# Designing an antibody Fv against a MafI family immunity protein

The target is a MafI family immunity protein from Actinomycetes, or possibly one domain of it.

Target sequence: MDAVEYTAEIKELLEESLISTPSVAVDVRDLLVAGEFSLAFDTMCSWIYEDELPISSDFYERLVRLSEDLGSHDLITLMHELVTG

Starting Fv, numbered sequentially along each chain: VH: EVQLQESGPSLVKPSQTLSLTCSVTGDSFTKLMLSWIRKFPGNKLEYMGYIFGNGRAIYHPSLKSRISITRDTSKNQHYLQLSSVTTEDTATYYCANGAFKYWGEGTLVTVSA VL: DIVLTQSPATLSVTPGDSVSLSCRASQSVDIYLHWYQQKSHESPRLLIKYASTLLSGIPSRFSGSGSGTDFTLSINSVETEDFGMYFCQQRYTHVPTFGGGTKLEIK

The two are predicted to dock like this:
Amino acid sequence: MDAVEYTAEIKELLEESLISTPSVAVDVRDLLVAGEFSLAFDTMCSWIYEDELPISSDFYERLVRLSEDLGSHDLITLMHELVTG
Amino acid sequence: EVQLQESGPSLVKPSQTLSLTCSVTGDSFTKLMLSWIRKFPGNKLEYMGYIFGNGRAIYHPSLKSRISITRDTSKNQHYLQLSSVTTEDTATYYCANGAFKYWGEGTLVTVSA
Amino acid sequence: DIVLTQSPATLSVTPGDSVSLSCRASQSVDIYLHWYQQKSHESPRLLIKYASTLLSGIPSRFSGSGSGTDFTLSINSVETEDFGMYFCQQRYTHVPTFGGGTKLEIK
């Protein structure tokens, strides 16, 4: 996957997430514009985990796929506990 | 369970660098990502900065020229350095997670000649 | 910077009284306002997130309300363990800021 595809997918995941705090969403988008894809992904996932936001199994599988190329394997493993439904 | 504990010297002289450690225990990704906050005499709280999962940090603009936040993931420790301190940097220093749900116990640092 | 003004600075009450603590923001922070308790010699404890969402393990006598610029923390029937400092915090902007605090003390 290339950088354009990662950017589009992280934007989709951010929009689908329960992240509502504006400063977090702005930070993730700014990092994507700056080409900091791994940091943007980490920031999004960190907030979801720290605020204990529920995620679907499809959402989680997309996080796992992205993490294989972007990193953050330990965090993504922990996020499995947030899966609902 | 997450446990955070600040450590470092309680007394620092003006113009020196204040150096603190936050030790993290428990199954939590606060081992990767953490905030630093301080409380001044008179109960004013100030956010200082945050370190992301990839090790990069962001800082409060007023501190940006003299602050450094780093970590050592093999030791489960985060570090705060604040250079060129004055007596106005006297405060209780806390580490906390990004959502400010888990806080360390805090450590008082006095800057005095 | 968004300035948060808490009032009153000190509130002296008898256990069993019900109280309201005010936090006013210098500009709208929507619902991105959080409340913390800090007792003497302890670290801050998050009570309420997003203006009104009570954290797990916090007694139901605590509640929060408001949006925009005006926010209230209410304690129904204050208990002796509730005395201490209460801070509001905004996370609407990239740099979180805190209010100056309200001290809840025994009359």

All structures and binding effects described here are computed predictions, not measurements.

## 1. VH F29I and VL R91S

VH Phe29, in CDR-H1, rests against the target's Ser46, Tyr49, Glu50 and Leu75, while VL Arg91, in CDR-L3, lies on target Trp47. Together, the substitutions are predicted to weaken binding greatly, so the starting design remains the reference. No reliable pose emerges, and this mutant alone cannot separate the two effects.

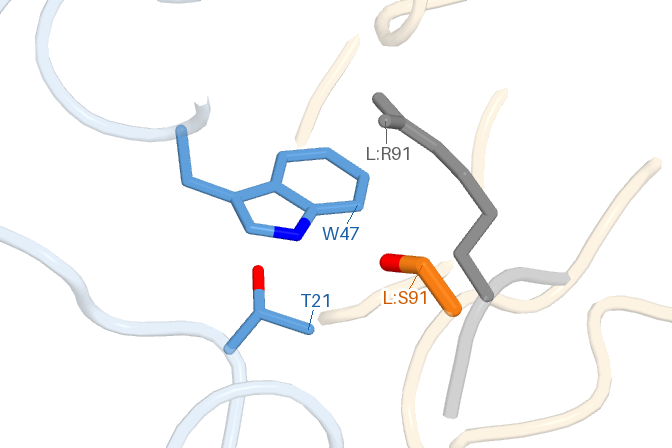
VL R91S near target Thr21 and Trp47, with the old side chain gray, the new one orange and target residues blue. Only one of the repeated predictions is pictured each time, with dashes for its possible hydrogen bonds; the text counts only contacts that most of the models share.

## 2. VH G98D and VL Y50Q

The backbone of VH Gly98, in CDR-H3, hydrogen-bonds to target Glu50. VL Tyr50, in CDR-L2, hydrogen-bonds to target Thr21 and Asp51. This mutant is less likely to bind, by the model, and is dropped. Its placement is uncertain, but either an acid beside Glu50 or the loss of the tyrosine's bonds could be responsible.

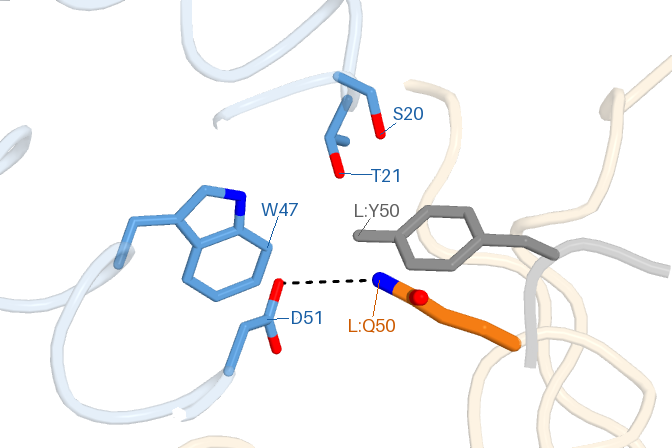
VL Y50Q with target Ser20, Thr21, Trp47 and Asp51.

## 3. VL R91S

Here only VL Arg91, which lies on target Trp47, changes. The modelled interaction gets stronger, and the mutant becomes the reference.

VL Ser91 just grazes target Thr21, but the Fv repositions. VH Lys31, Met33 and Phe52 gain contacts with target Asp74, Glu50 and Ser46, respectively, while VH Phe29 leaves Leu75. Removing the bulky arginine probably lets VH settle differently. This also implicates F29I, alone or in combination, in the first mutant's result.

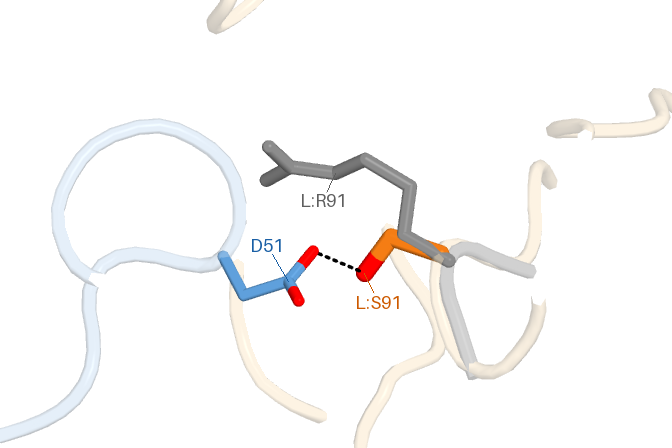
VL R91S near target Asp51, with the old binder laid onto the new pose.

## 4. VH R56Q

VH Arg56, in CDR-H2, now forms a salt bridge with target Asp27, touches Leu31 and hydrogen-bonds to Thr43. Glutamine is expected to reduce affinity sharply and is not kept. The complex cannot be modelled with confidence; the shorter, neutral side chain presumably lacks the reach and charge for these contacts.

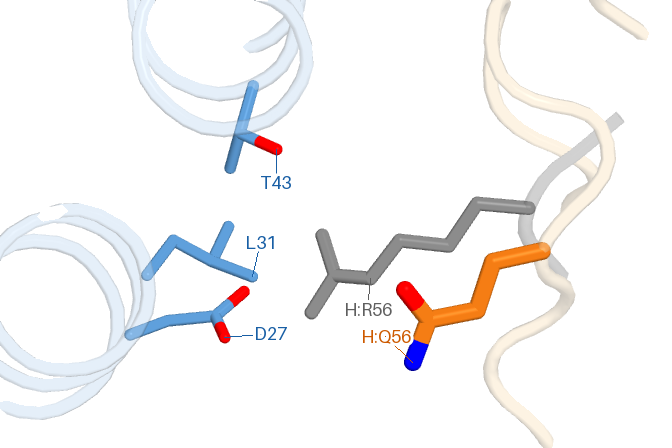
VH R56Q with target Asp27, Leu31 and Thr43, the mutant laid onto the earlier pose.

## 5. VL Y32A

VL Tyr32, in CDR-L1, leans on the target's loop residue Ser20. The mutant is predicted to bind more weakly, so tyrosine stays. Alanine seems too short to hold any contact. Although VL Tyr50 gains a hydrogen bond to target Thr21, VH Phe52 loses Ser46 and VH Arg56 loses its salt bridge to Asp27.

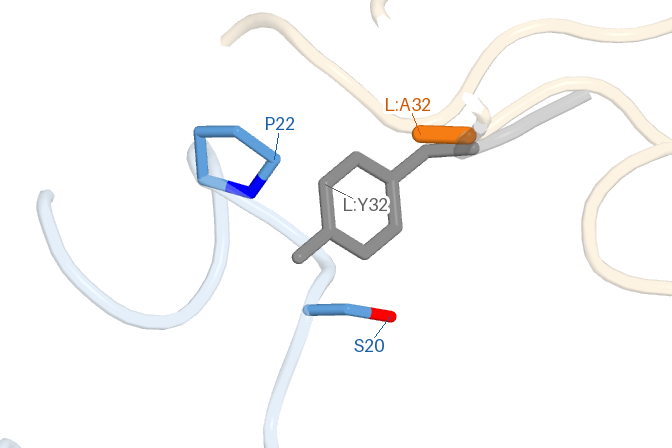
VL Y32A with target Ser20 and Pro22, the old binder laid onto the new pose.

## 6. VH F52E

The ring of VH Phe52, in CDR-H2, covers the target's helical residues Thr43 and Ser46. With glutamate, binding is far less likely, by the model, and the reference stands. There is no dependable pose, but the substitution probably costs both ring packing and the burial of a negative charge against an acidic target.

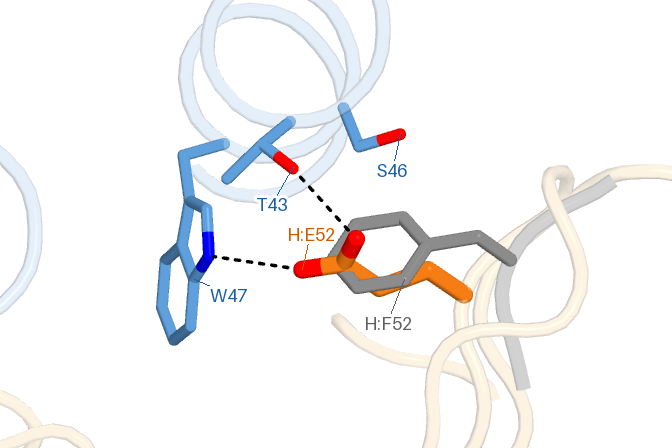
VH F52E with target Thr43, Ser46 and Trp47.

## 7. VH A99R

VH Ala99, in CDR-H3, meets target Glu50 through a backbone hydrogen bond. Arginine is expected to enhance affinity and is carried forward.

It keeps that bond, lies along target Trp47 and Glu50, and forms a salt bridge with Asp51. VH Asn54 also picks up contact with target Asp42. A long side chain with a positive tip seems well matched to an aromatic ring flanked by acids.

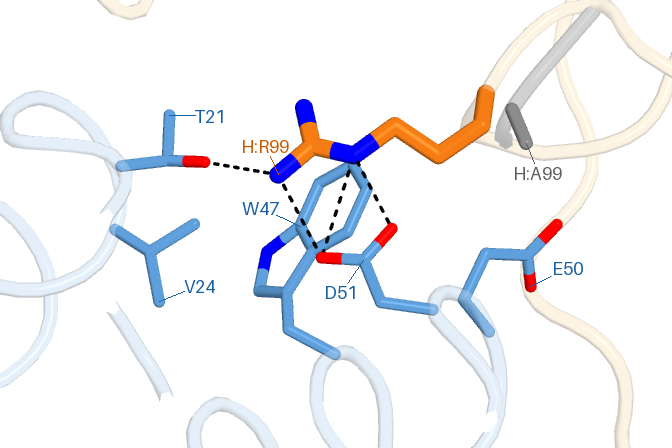
VH A99R with target Thr21, Val24, Trp47, Glu50 and Asp51, the old binder laid onto the new pose.

## 8. VH L32N

VH Leu32, in CDR-H1, sits against target Tyr49. The modelled interaction gets much weaker with asparagine, and leucine is retained.

VH Asn32 finds no lasting partner, and the Fv moves. New contacts form with target Leu39, Glu36 and Asp51, but VH Lys31 loses its salt bridge to Asp74, and VH Met33 and Tyr50 come off Trp47. The hydrophobic leucine may help position the loop.

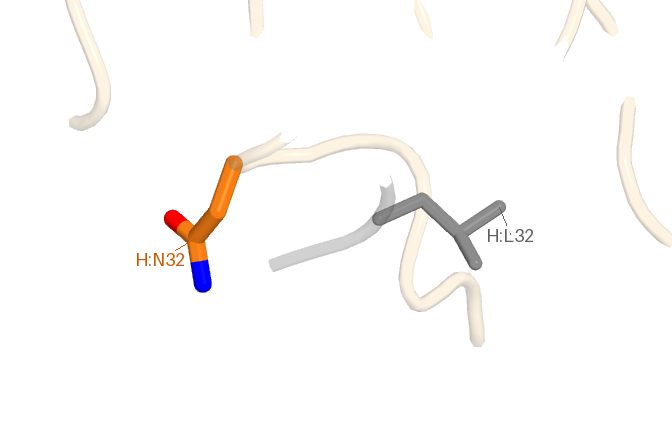
VH L32N, with the old binder laid onto the new pose and no target residue close enough to draw.

## 9. VH K31R and VH M33I

In CDR-H1, VH Lys31 pairs with target Asp74, and VH Met33 touches Trp47 and Glu50. The double substitution is predicted to strengthen binding, giving a new reference.

VH Arg31 bridges both Asp42 and Asp74 of the target and rests on Leu75 and Leu78. VH Ile33 keeps methionine's contacts, adding Ser46 and a backbone hydrogen bond to Glu50. Either the broader charged group or the branched side chain could help; neither is tested alone.

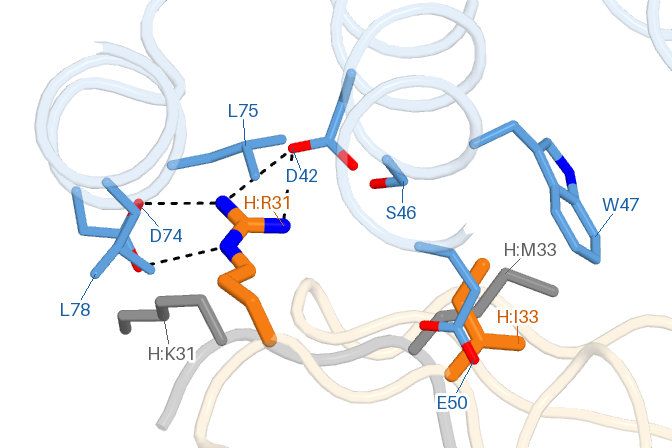
VH K31R and M33I with target Asp42, Ser46, Trp47, Glu50, Asp74, Leu75 and Leu78.

## 10. VL Y32D

In the current reference, VL Tyr32 hydrogen-bonds to target Ser20 and lies across Ser20, Thr21 and Pro22. Aspartate leaves predicted binding about the same and is not adopted. It only brushes those residues, so the contacts do not explain the tolerance. The ring appears dispensable here; the earlier cost of alanine may reflect its smaller size or the different reference.

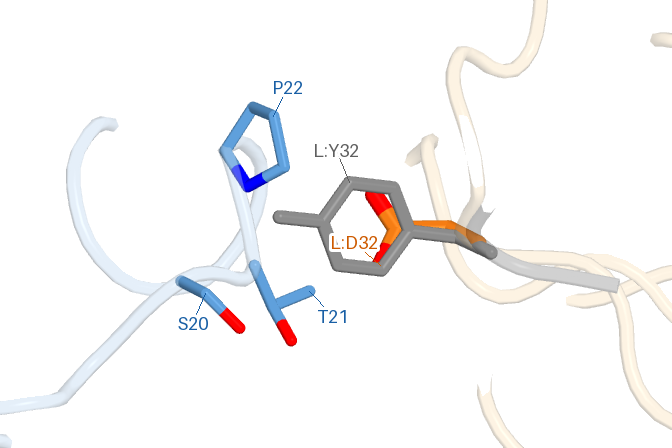
VL Y32D with target Ser20, Thr21 and Pro22.

## 11. VH N54A

VH Asn54, in CDR-H2, touches and hydrogen-bonds to target Asp42. Alanine is expected to reduce affinity and is set aside. It still touches Asp42 and bonds to it through the backbone, but VH Ile33 loses its bond to Glu50. The amide may help steady the interface.

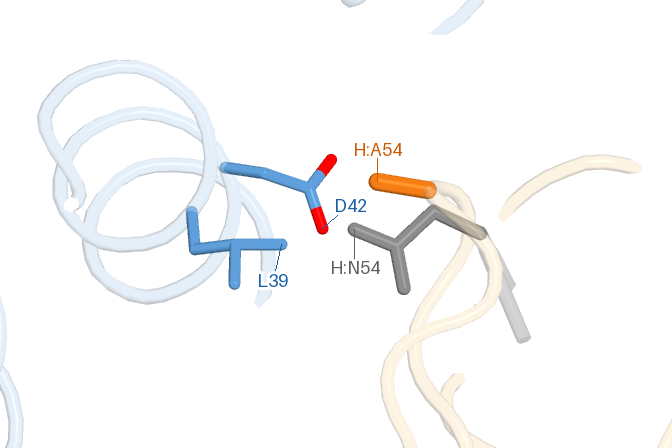
VH N54A with target Leu39 and Asp42.

## 12. VH R99I

VH Arg99 now hydrogen-bonds to target Thr21, lies on Trp47 and pairs with Asp51. The isoleucine mutant is predicted to bind much more weakly, so arginine remains.

VH Ile99 still touches target Trp47 and Glu50, and VL Lys49 and Tyr50 take over Asp51, while VH Arg56 slips off Leu31. Since arginine outperforms both alanine and isoleucine, its charge and reach probably matter more than nonpolar packing alone.

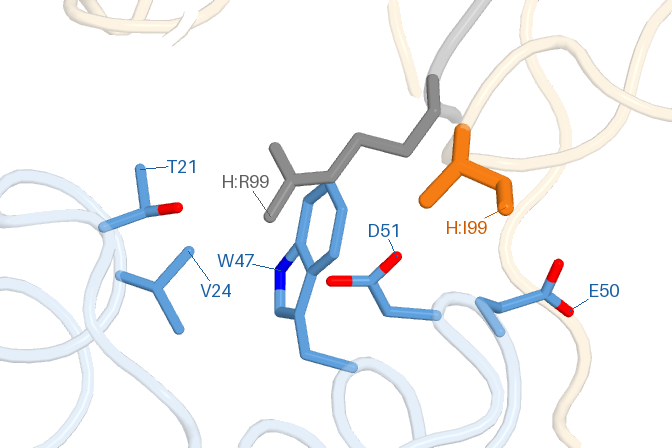
VH R99I with target Thr21, Val24, Trp47, Glu50 and Asp51.

## 13. VH F52N and VH G98A

VH Phe52 covers target Thr43, Ser46 and Trp47, and the VH Gly98 backbone bonds to Glu50. The modelled interaction gets far weaker, and both substitutions are discarded. No convincing pose is found. Losing the ring could suffice, as F52E suggests, but alanine might also crowd CDR-H3.

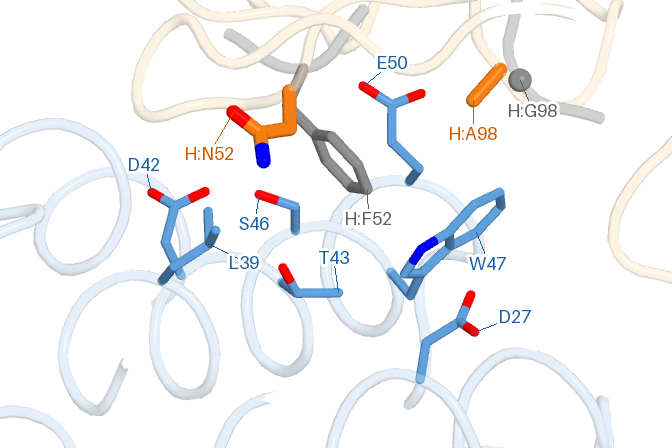
VH F52N and G98A with target Asp27, Leu39, Asp42, Thr43, Ser46, Trp47 and Glu50.

## 14. VH A57T and VL T93S

VH Ala57, in CDR-H2, has no persistent target contact, and VL Thr93, in CDR-L3, only skims target Ser23. This mutant is predicted to bind more tightly and becomes the reference. The contacts are essentially unchanged, so they neither explain the gain nor show which substitution supplies it.

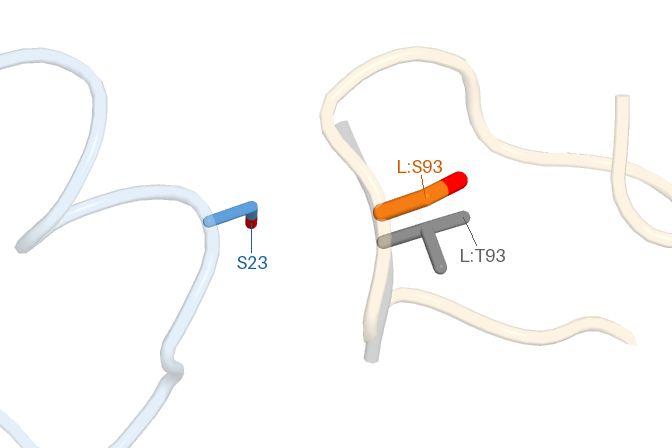
VL T93S beside target Ser23.

## 15. VH I33K and VL Y50W

VH Ile33 fits against target Ser46, Trp47 and Glu50, with a backbone bond to Glu50, while VL Tyr50 lightly touches Thr21. The pair is expected to reduce affinity greatly, and the reference is kept. Without a trustworthy pose, the cause stays open: lysine may bury a charge, or tryptophan may be too bulky.

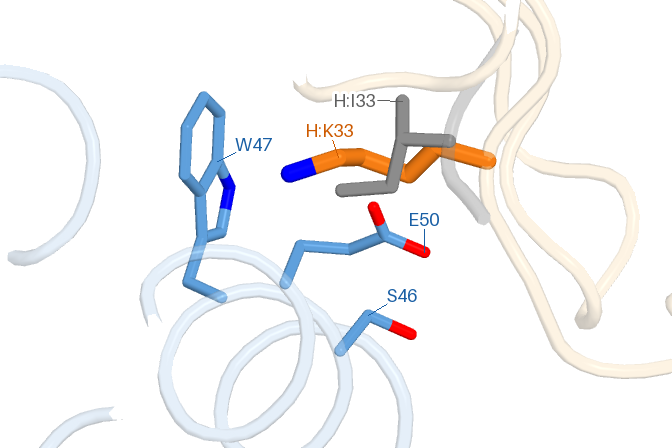
VH I33K with target Ser46, Trp47 and Glu50.

## The best design and what the target favors

Mutant 14 is the best overall, carrying VH K31R, M33I, A57T and A99R, with VL R91S and T93S. Its interface is confidently modelled, and it is predicted to bind much more tightly than the starting Fv.

Final sequence: VH: EVQLQESGPSLVKPSQTLSLTCSVTGDSFTRLILSWIRKFPGNKLEYMGYIFGNGRTIYHPSLKSRISITRDTSKNQHYLQLSSVTTEDTATYYCANGRFKYWGEGTLVTVSA VL: DIVLTQSPATLSVTPGDSVSLSCRASQSVDIYLHWYQQKSHESPRLLIKYASTLLSGIPSRFSGSGSGTDFTLSINSVETEDFGMYFCQQSYSHVPTFGGGTKLEIK

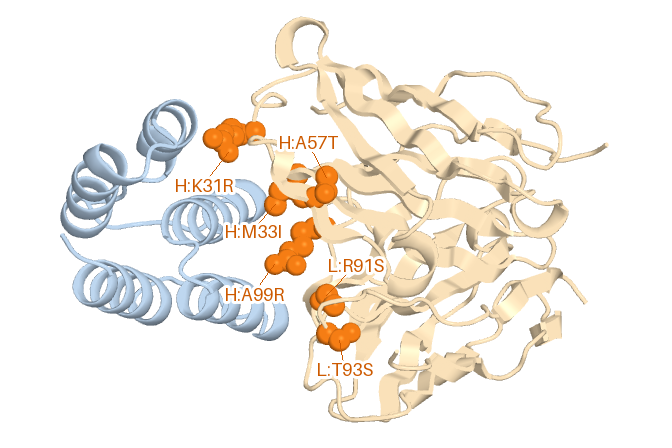
The final complex, with the target pale blue, the binder pale orange and side chains that differ from the start as orange spheres.

The predictions favor a nonpolar center surrounded by positive charges. VH Phe52, Ile33 and Tyr50 cover the target's helical patch of Thr43, Ser46 and Trp47. Around it, VH Arg56 meets Asp27, VH Arg99 meets Asp51, and VH Arg31 meets Asp42 and Asp74. The evidence for arginine is clearest at VH 56 and 99, which are tested singly.

Hydrogen bonds complete the interface: VH Asn54 to target Asp42, and VH Asn97 and the VH Ile33 and Gly98 backbones to Glu50. The model also favors hydrophobic leucine at VH 32 and small serine at VL 91, whose backbone bonds to target Ser23. VL 32, facing target Ser20 to Pro22, accepts tyrosine or aspartate.

The predictions argue against neutral replacements at VH 56 or 99, an acid at VH 52, asparagine at VH 32, and alanine at VH 54 or VL 32. Changes to VH Phe29, VH Gly98 or VL Tyr50, and lysine at VH 33, also warrant caution, though they fare poorly only in pairs and are never tested alone.